Mutational analysis of a nanobody designed against aminopeptidase N

The target was aminopeptidase N from Mycobacteriales, in a sequence that may represent a single domain of the enzyme. The binding site was a largely helical surface bordered by an acidic loop.

Target sequence: MQRDPTAAGKRHAAQARAARPQFVVKDEAFTTVVEDDTLANATGRAMIAGIAAPGQGELLKPFARRYFQAIPGVWARRSGEVAQSVVIGLYPHWDISEQGITAAEEFLSDPEVPPALRRLVLEGQAAVQRSLRARNFDADG

Starting nanobody (VHH, 114 residues): QVQLVESGGGLVQVGGSLRLSCVVSGSGFSLSNVGWYRQAPGKRREMVADINLFGSTNYAGSVKGRFTISRDNAKKTSYLQMNNVKPEDTGVYYCRLTYFKEYWGQGTQVTVSS

Backbone model:
Amino acid sequence: MQRDPTAAGKRHAAQARAARPQFVVKDEAFTTVVEDDTLANATGRAMIAGIAAPGQGELLKPFARRYFQAIPGVWARRSGEVAQSVVIGLYPHWDISEQGITAAEEFLSDPEVPPALRRLVLEGQAAVQRSLRARNFDADG
Amino acid sequence: QVQLVESGGGLVQVGGSLRLSCVVSGSGFSLSNVGWYRQAPGKRREMVADINLFGSTNYAGSVKGRFTISRDNAKKTSYLQMNNVKPEDTGVYYCRLTYFKEYWGQGTQVTVSS
Repeated sequence: MQRDPTAAGKRHAAQARAARPQFVVKDEAFTTVVEDDTLANATGRAMIAGIAAPGQGELLKPFARRYFQAIPGVWARRSGEVAQSVVIGLYPHWDISEQGITAAEEFLSDPEVPPALRRLVLEGQAAVQRSLRARNFDADG
Repeated sequence: QVQLVESGGGLVQVGGSLRLSCVVSGSGFSLSNVGWYRQAPGKRREMVADINLFGSTNYAGSVKGRFTISRDNAKKTSYLQMNNVKPEDTGVYYCRLTYFKEYWGQGTQVTVSS
């Protein structure tokens, strides 16, 4: 079996580039992932991993709303595998806030949301709710 | 349910203008891409213009400079302004909405007379 070693190098470069902690880098990578229907699946997953690099929550705050704006189109246009990778990988886990939980609730209130997508978004919301409860533990409510 | 209704079609003279409307009912207009397509008798349906949820537009080469697509999210409506119409613009014009899937209207007839 012949492998293309430059393909792995290109994926690593795509991830490293998207991991750079600069808004313009995140903006370009996010836009490419959600809008470029010709993007190869492996490259897209690498870019998603870079965007979601740990420790960049402040930088990523504006992308939480953009996620919910973008995923209907991703779901409609991309293959099921790619769409699921985007929905799971870009879920705004960094947005640990009541606003983030409400944004997911507003999205899920739409009866047009397909069942499989609904489940994935609910899983992401639940993770954020658990993180928010942990943060509020010290409030002695 | 999401439904689309086109209107504004009719008879127009060569060189004239016409504005088509696509009114969307149901959810999701502001999160959707909108496209206008047309089909002449005996031909395939072809893209005319589209506008994404962010307002970015694309046009078929045959209509660029003459047609303008727009959207009004408050009214859940897309418009296709057709200026300087030509006989080859004759056909049924369809609105397409892409949300979680594709939705199509029933079409509105445009006939360009000399």

Residues are numbered sequentially along each chain, not by an antibody scheme. All structures and effects were obtained by computation, and none was measured experimentally.

The site included the target's helical stretches F30 to E35 and R66 to R77, the helical residues E106, F107 and L117, and the loop from D110 to P114. In the starting binder's CDR3, F100 lay against target P72, F107, E112, V113, P114 and L117, while Y99 and Y103 hydrogen bonded to target D110 and E112, respectively. Binder S27 also bonded to target D110, binder V2 touched target E112, and binder L31 and L53 rested on target Q69. Each variant was made from, and compared with, the best design so far, termed the working design.

1. In this binder, L31R boosted predicted binding. The CDR1 leucine had packed against target Q69, whereas the longer arginine made light contact with target F68, Q69, P72 and F107. Binder F100 also gained a backbone-to-backbone hydrogen bond with target P72, so part of the benefit may have come from the seating of CDR3. L31R entered the working design.

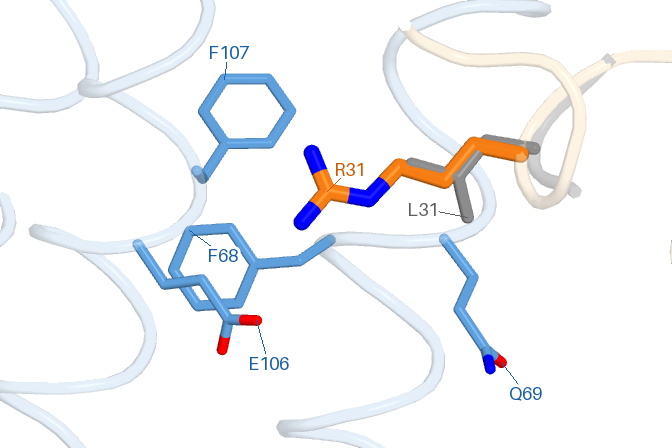
L31R beside target F68, Q69, E106 and F107, with the old side chain in gray, the new one in orange and target residues in blue. Throughout, dashed lines are the polar contacts of just the one model drawn; the text counts only contacts that most of the models share.

2. The computed verdict on S56T was essentially unchanged binding. Neither serine nor threonine at this CDR2 position held a lasting contact with the target, so the added methyl group presumably had nothing to act on. S56 was retained.

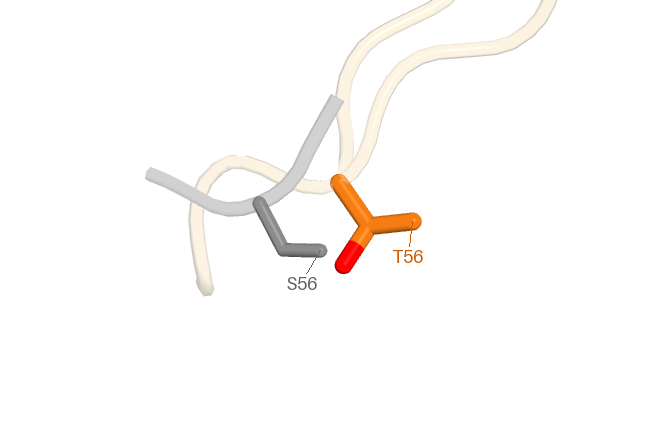
S56T, with no target residue near enough to be drawn.

3. For predicted binding to the target, F100G was very harmful. The phenylalanine ring had occupied a mostly nonpolar patch that included target P72, F107, V113, P114 and L117. With glycine, the nanobody could not be placed reliably, probably because that packing was removed and CDR3 became more flexible. F100 was kept.

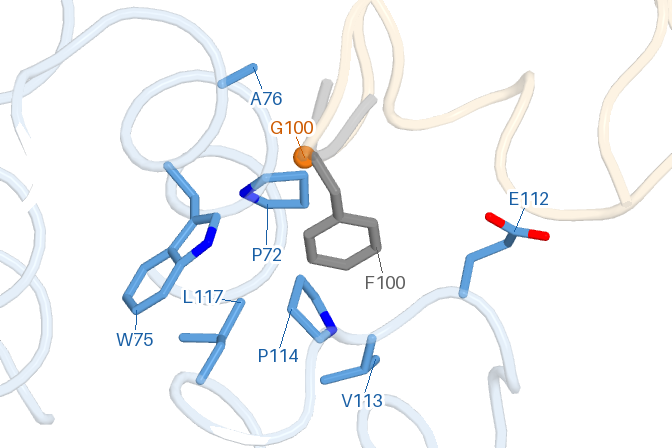
F100G overlaid on the earlier design's pose, near target P72, V113, P114 and L117.

4. The predicted change in binding for F100W was a large decrease. Tryptophan preserved aromatic character, yet no dependable model of the complex emerged. The space among target P72, F107 and L117 may have suited a single ring but not the bulkier indole. The variant was discarded.

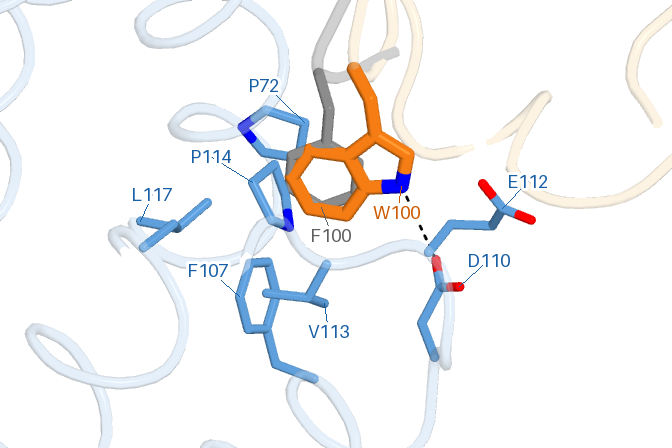
F100W among target P72, F107, V113, P114 and L117.

5. Introducing Y99N gave a steep decline in modelled binding. This CDR3 tyrosine had lain against target P72, D110 and E112 and hydrogen bonded to D110. Asparagine can also form hydrogen bonds, but it likely lacked the reach and packing surface of the ring, and the binding mode became uncertain. Y99 stayed.

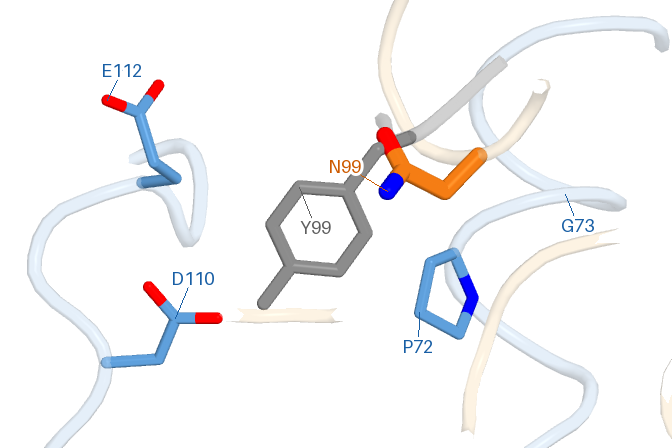
Y99N with target P72, G73, D110 and E112.

6. In this binder, Y99E/F100Y sharply reduced predicted binding. No well-defined complex was obtained. Glutamate would bring negative charge beside target D110 and E112, and tyrosine would add a hydroxyl to the nonpolar patch around target V113 and L117. Either could have been unfavorable, but their effects were not separated, and neither was kept.

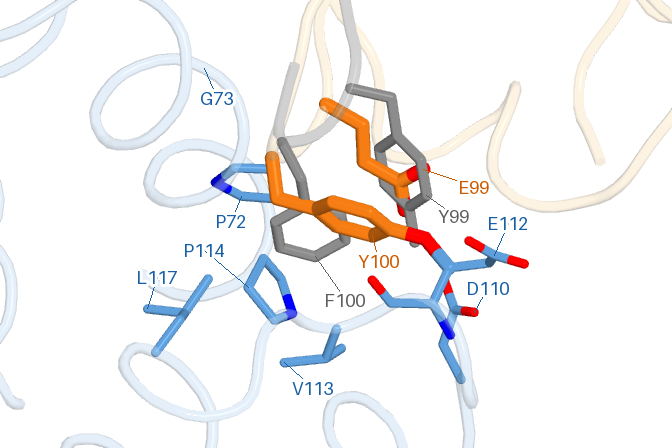
Y99E/F100Y with target P72, D110, E112, V113, P114 and L117.

7. The computed verdict on Y99K was greatly reduced binding. Although lysine is opposite in charge to target D110 and E112, the variant had no convincing placement on the target. A flexible, charged chain apparently could not substitute for the ring against target P72. The working design was unchanged.

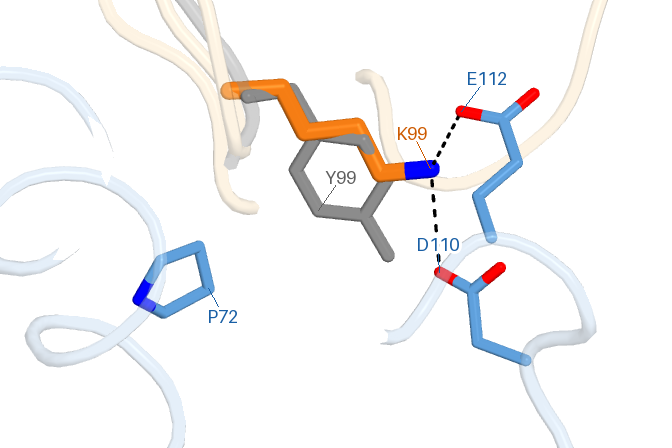
Y99K facing target P72, D110 and E112.

8. For predicted binding, L53V was beneficial. The smaller CDR2 side chain still rested on target Q69. Elsewhere, binder R31 settled against target F68 and P72, and binder N52 gained a hydrogen bond to target E35. Binder V2 lost its contact with target E112, and binder F100 its backbone bond to target P72. Valine may have let the neighboring loops fit better overall, and it was carried forward.

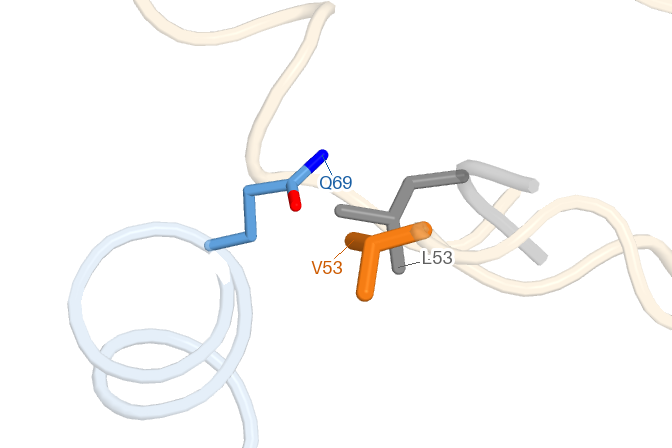
L53V next to target Q69.

9. The predicted change in binding for F54R was negligible. In CDR2, phenylalanine had packed against target R66 and Q69, whereas arginine formed a salt bridge with target E35 but sat near the like charge of target R66. Binder V2 regained target E112, while binder R31 and V53 lost their packing against target F68 and Q69, respectively. Gains and losses appeared to cancel, and F54 was retained.

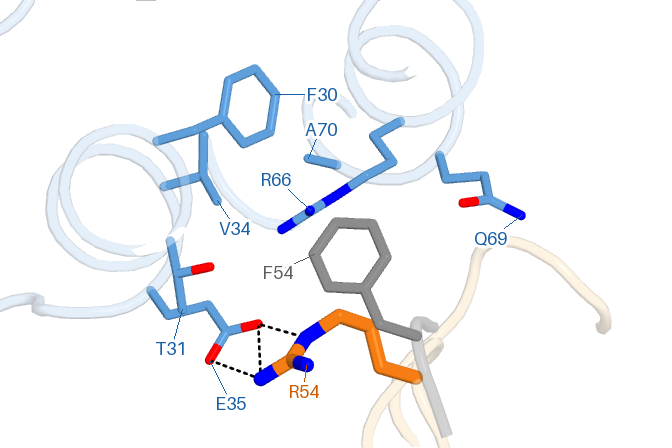
F54R with target residues including V34, E35, R66 and Q69.

10. Introducing Y99K again, now alongside V53, gave a decline in modelled binding. This time lysine formed salt bridges with target D110 and E112 and lay against the latter. Binder R31 also paired with target D110, and binder F54 reached target V34 and E35. These additions apparently did not make up for the tyrosine's packing against target P72 and D110, perhaps because exposed salt bridges compete with water. Y99 was kept.

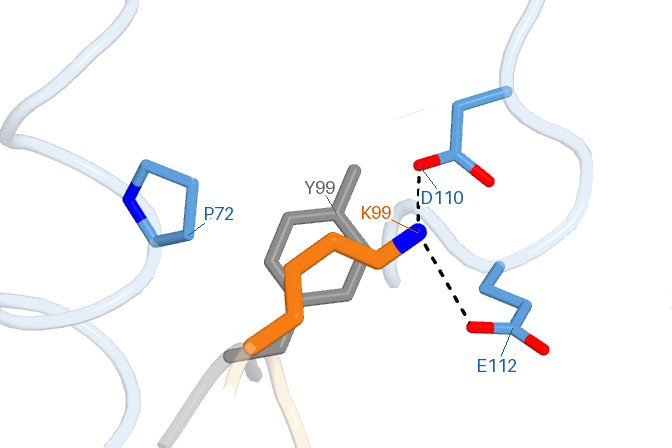
Y99K in the V53 background, with target P72, D110 and E112.

11. In this binder, S32V boosted predicted binding. Neither residue at this CDR1 position engaged the target consistently. However, binder Q1 gained a backbone hydrogen bond to target E112, binder V2 packed against the same glutamate, and the backbone bond between binder F100 and target P72 returned. The effect was probably indirect, through the shape of the loops. S32V joined the working design.

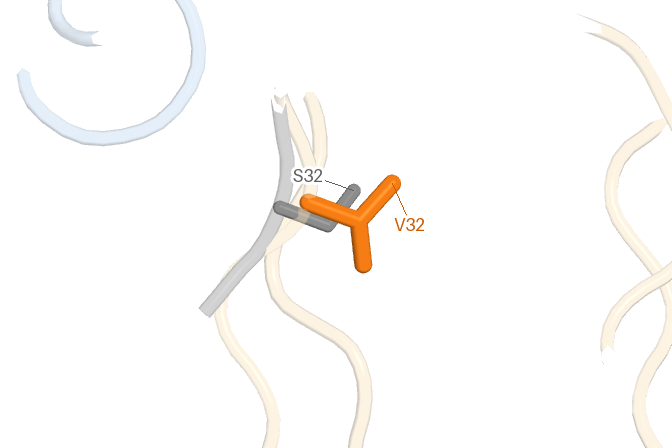
S32V, with no target residue within drawing distance.

12. The computed verdict on S56T, retested in the updated working design, was again little change in binding. The position still made no persistent target contact with either side chain, and serine remained.

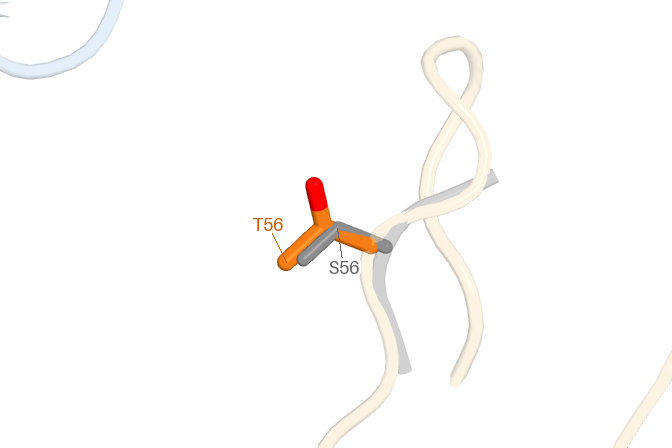
S56T in the V32 background, with no target residue close enough to show.

13. For predicted binding, Y99Q was severely harmful. Tyrosine had packed against target P72 and D110 and hydrogen bonded to the latter, but the glutamine variant yielded no trustworthy arrangement. As with asparagine, an amide seemed a poor replacement for the ring, even on a longer side chain. The mutation was dropped.

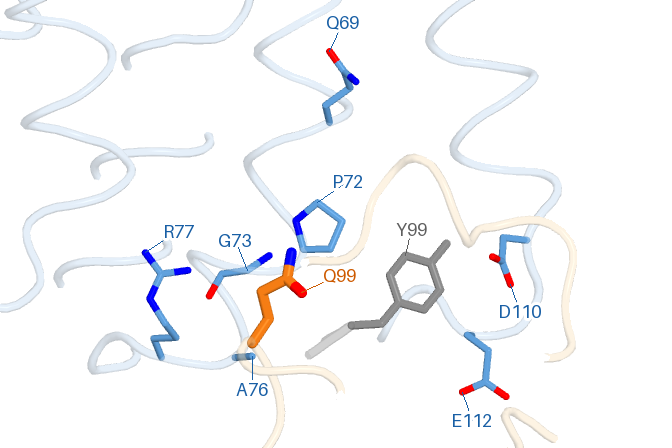
Y99Q superimposed on the earlier design's pose, near target P72, G73, D110 and E112.

14. The predicted change in binding for V53I was a large decrease. Isoleucine kept the contact with target Q69 and added target A70, while binder F54 left target Q69 and gained target E35. These modest shifts did not explain the size of the loss, although the advantage of valine over both leucine and isoleucine suggested limited room. V53 was retained.

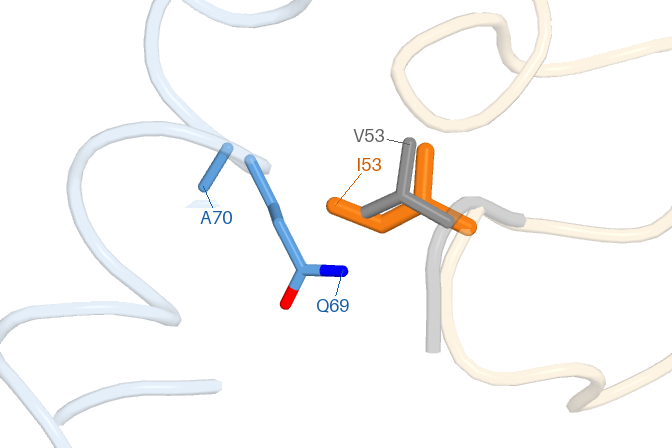
V53I beside target Q69 and A70.

15. Introducing K101I gave a decline in modelled binding. Both side chains at this CDR3 position only grazed target A76. Binder Y103 lost its hydrogen bond to target E112 and binder F54 its contact with target Q69. Those losses may have outweighed a new salt bridge from binder R31 to target D110 and new packing of F54 against target F30. K101 stayed.

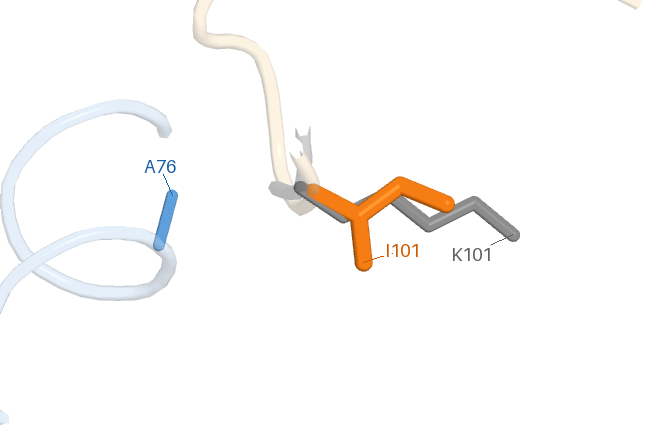
K101I near target A76.

16. In this binder, G28N/T98I boosted predicted binding. In CDR1, N28 brushed target E106, where glycine had made no stable contact. In CDR3, I98 only skimmed target G73, A76 and R77, as threonine had. The clearer changes were nearby: binder R31 gained a salt bridge with target E106 and a hydrogen bond to the backbone of target F68, and binder S30 gained a backbone hydrogen bond to target Q69. R31 no longer packed against target P72, and binder Q1 lost its bond to target E112. Better anchoring of CDR1 was a plausible cause, but neither mutation could be credited alone. Both were carried forward.

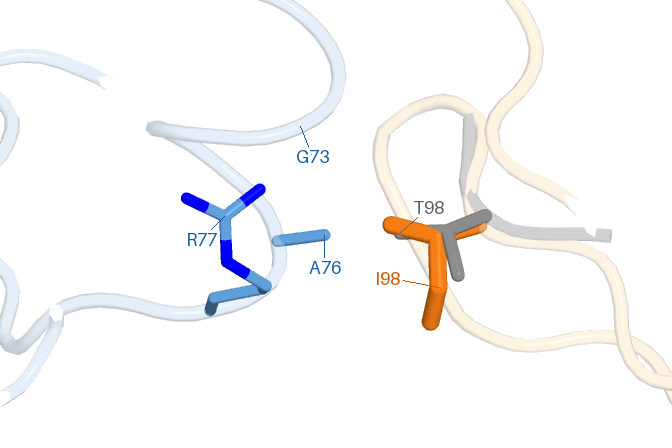
T98I with target G73, A76 and R77.

17. The computed verdict on R31K/K101M was greatly reduced binding. The complex could no longer be modelled with confidence. Binder R31 had packed against target F68, Q69 and F107 while bonding to target E106 and the F68 backbone, whereas binder K101 had scarcely reached target A76. Lysine may have been unable to reproduce the arginine's network, but K101I had also been unfavorable, so either mutation could have contributed. Neither was adopted.

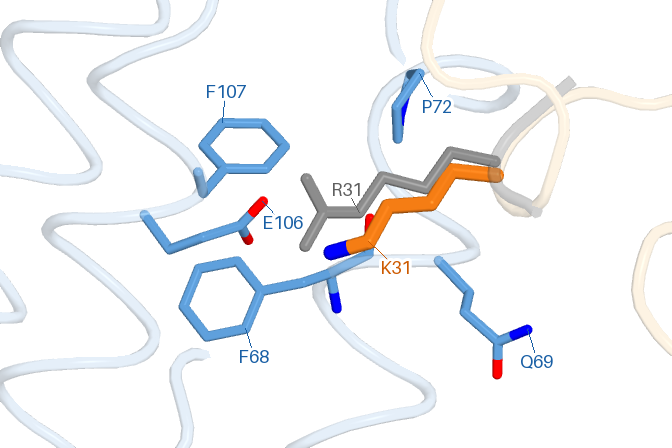
R31K overlaid on the earlier design's pose, with target F68, Q69, P72, E106 and F107.

18. For predicted binding, Y99H was harmful. Histidine preserved the packing against target P72 and the hydrogen bond to target D110, but not the packing against target D110 and E112. Binder V2 also lost contact with target E112. The smaller ring seemed to perform only part of the tyrosine's role, and Y99 was kept.

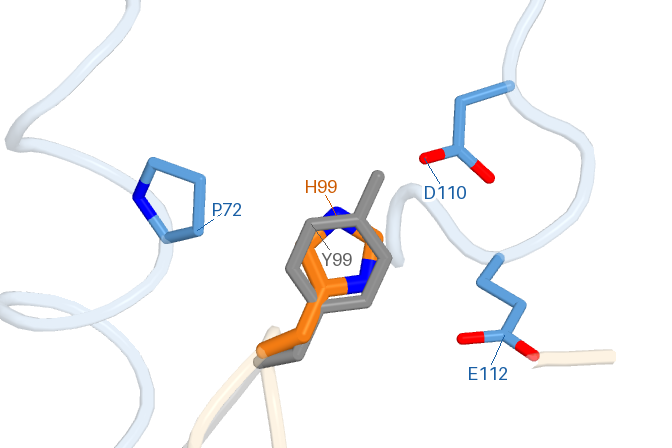
Y99H with target P72, D110 and E112.

The best design overall was variant 16, which carried G28N/L31R/S32V/L53V/T98I. Its predicted binding was far better than that of the starting nanobody, and its interface was modelled with confidence.

Final sequence: QVQLVESGGGLVQVGGSLRLSCVVSGSNFSRVNVGWYRQAPGKRREMVADINVFGSTNYAGSVKGRFTISRDNAKKTSYLQMNNVKPEDTGVYYCRLIYFKEYWGQGTQVTVSS

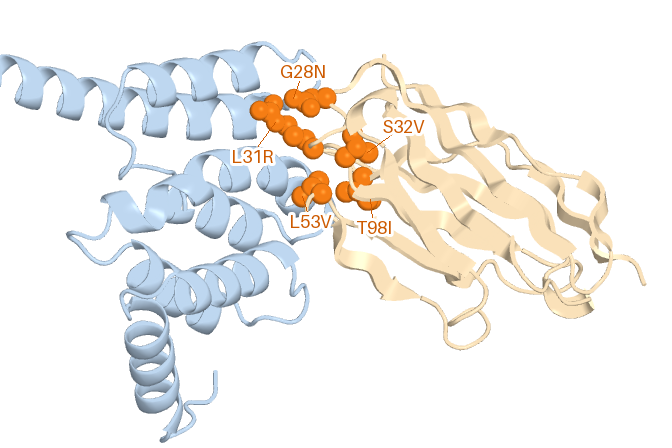
The final complex, with the target in pale blue, the binder in pale orange and the side chains that differ from the start as orange spheres.

Taken together, the predictions favored an interface carried by neighboring aromatic residues in CDR3. Binder position 100 called for phenylalanine against the nonpolar patch of target P72, F107, V113, P114 and L117. Binder position 99 called for tyrosine, which combined packing against target P72 with a hydrogen bond to target D110. In CDR1, arginine was favored at position 31, where it ultimately linked target E106 to the backbone of target F68. In CDR2, compact V53 best suited target Q69, while position 54 accepted phenylalanine or arginine and position 56 serine or threonine. Binder V32, K101 and the N28/I98 pair were favored despite little direct contact, and binder V2 and Y103 supplied supporting contacts with target E112.

The predictions argued against removing or enlarging the ring at binder position 100, placing a side chain larger than valine at 53, or putting isoleucine at 101. They also disfavored exchanging Y99 for an amide, a smaller ring or a charged residue, even one that formed salt bridges with the target's acidic loop.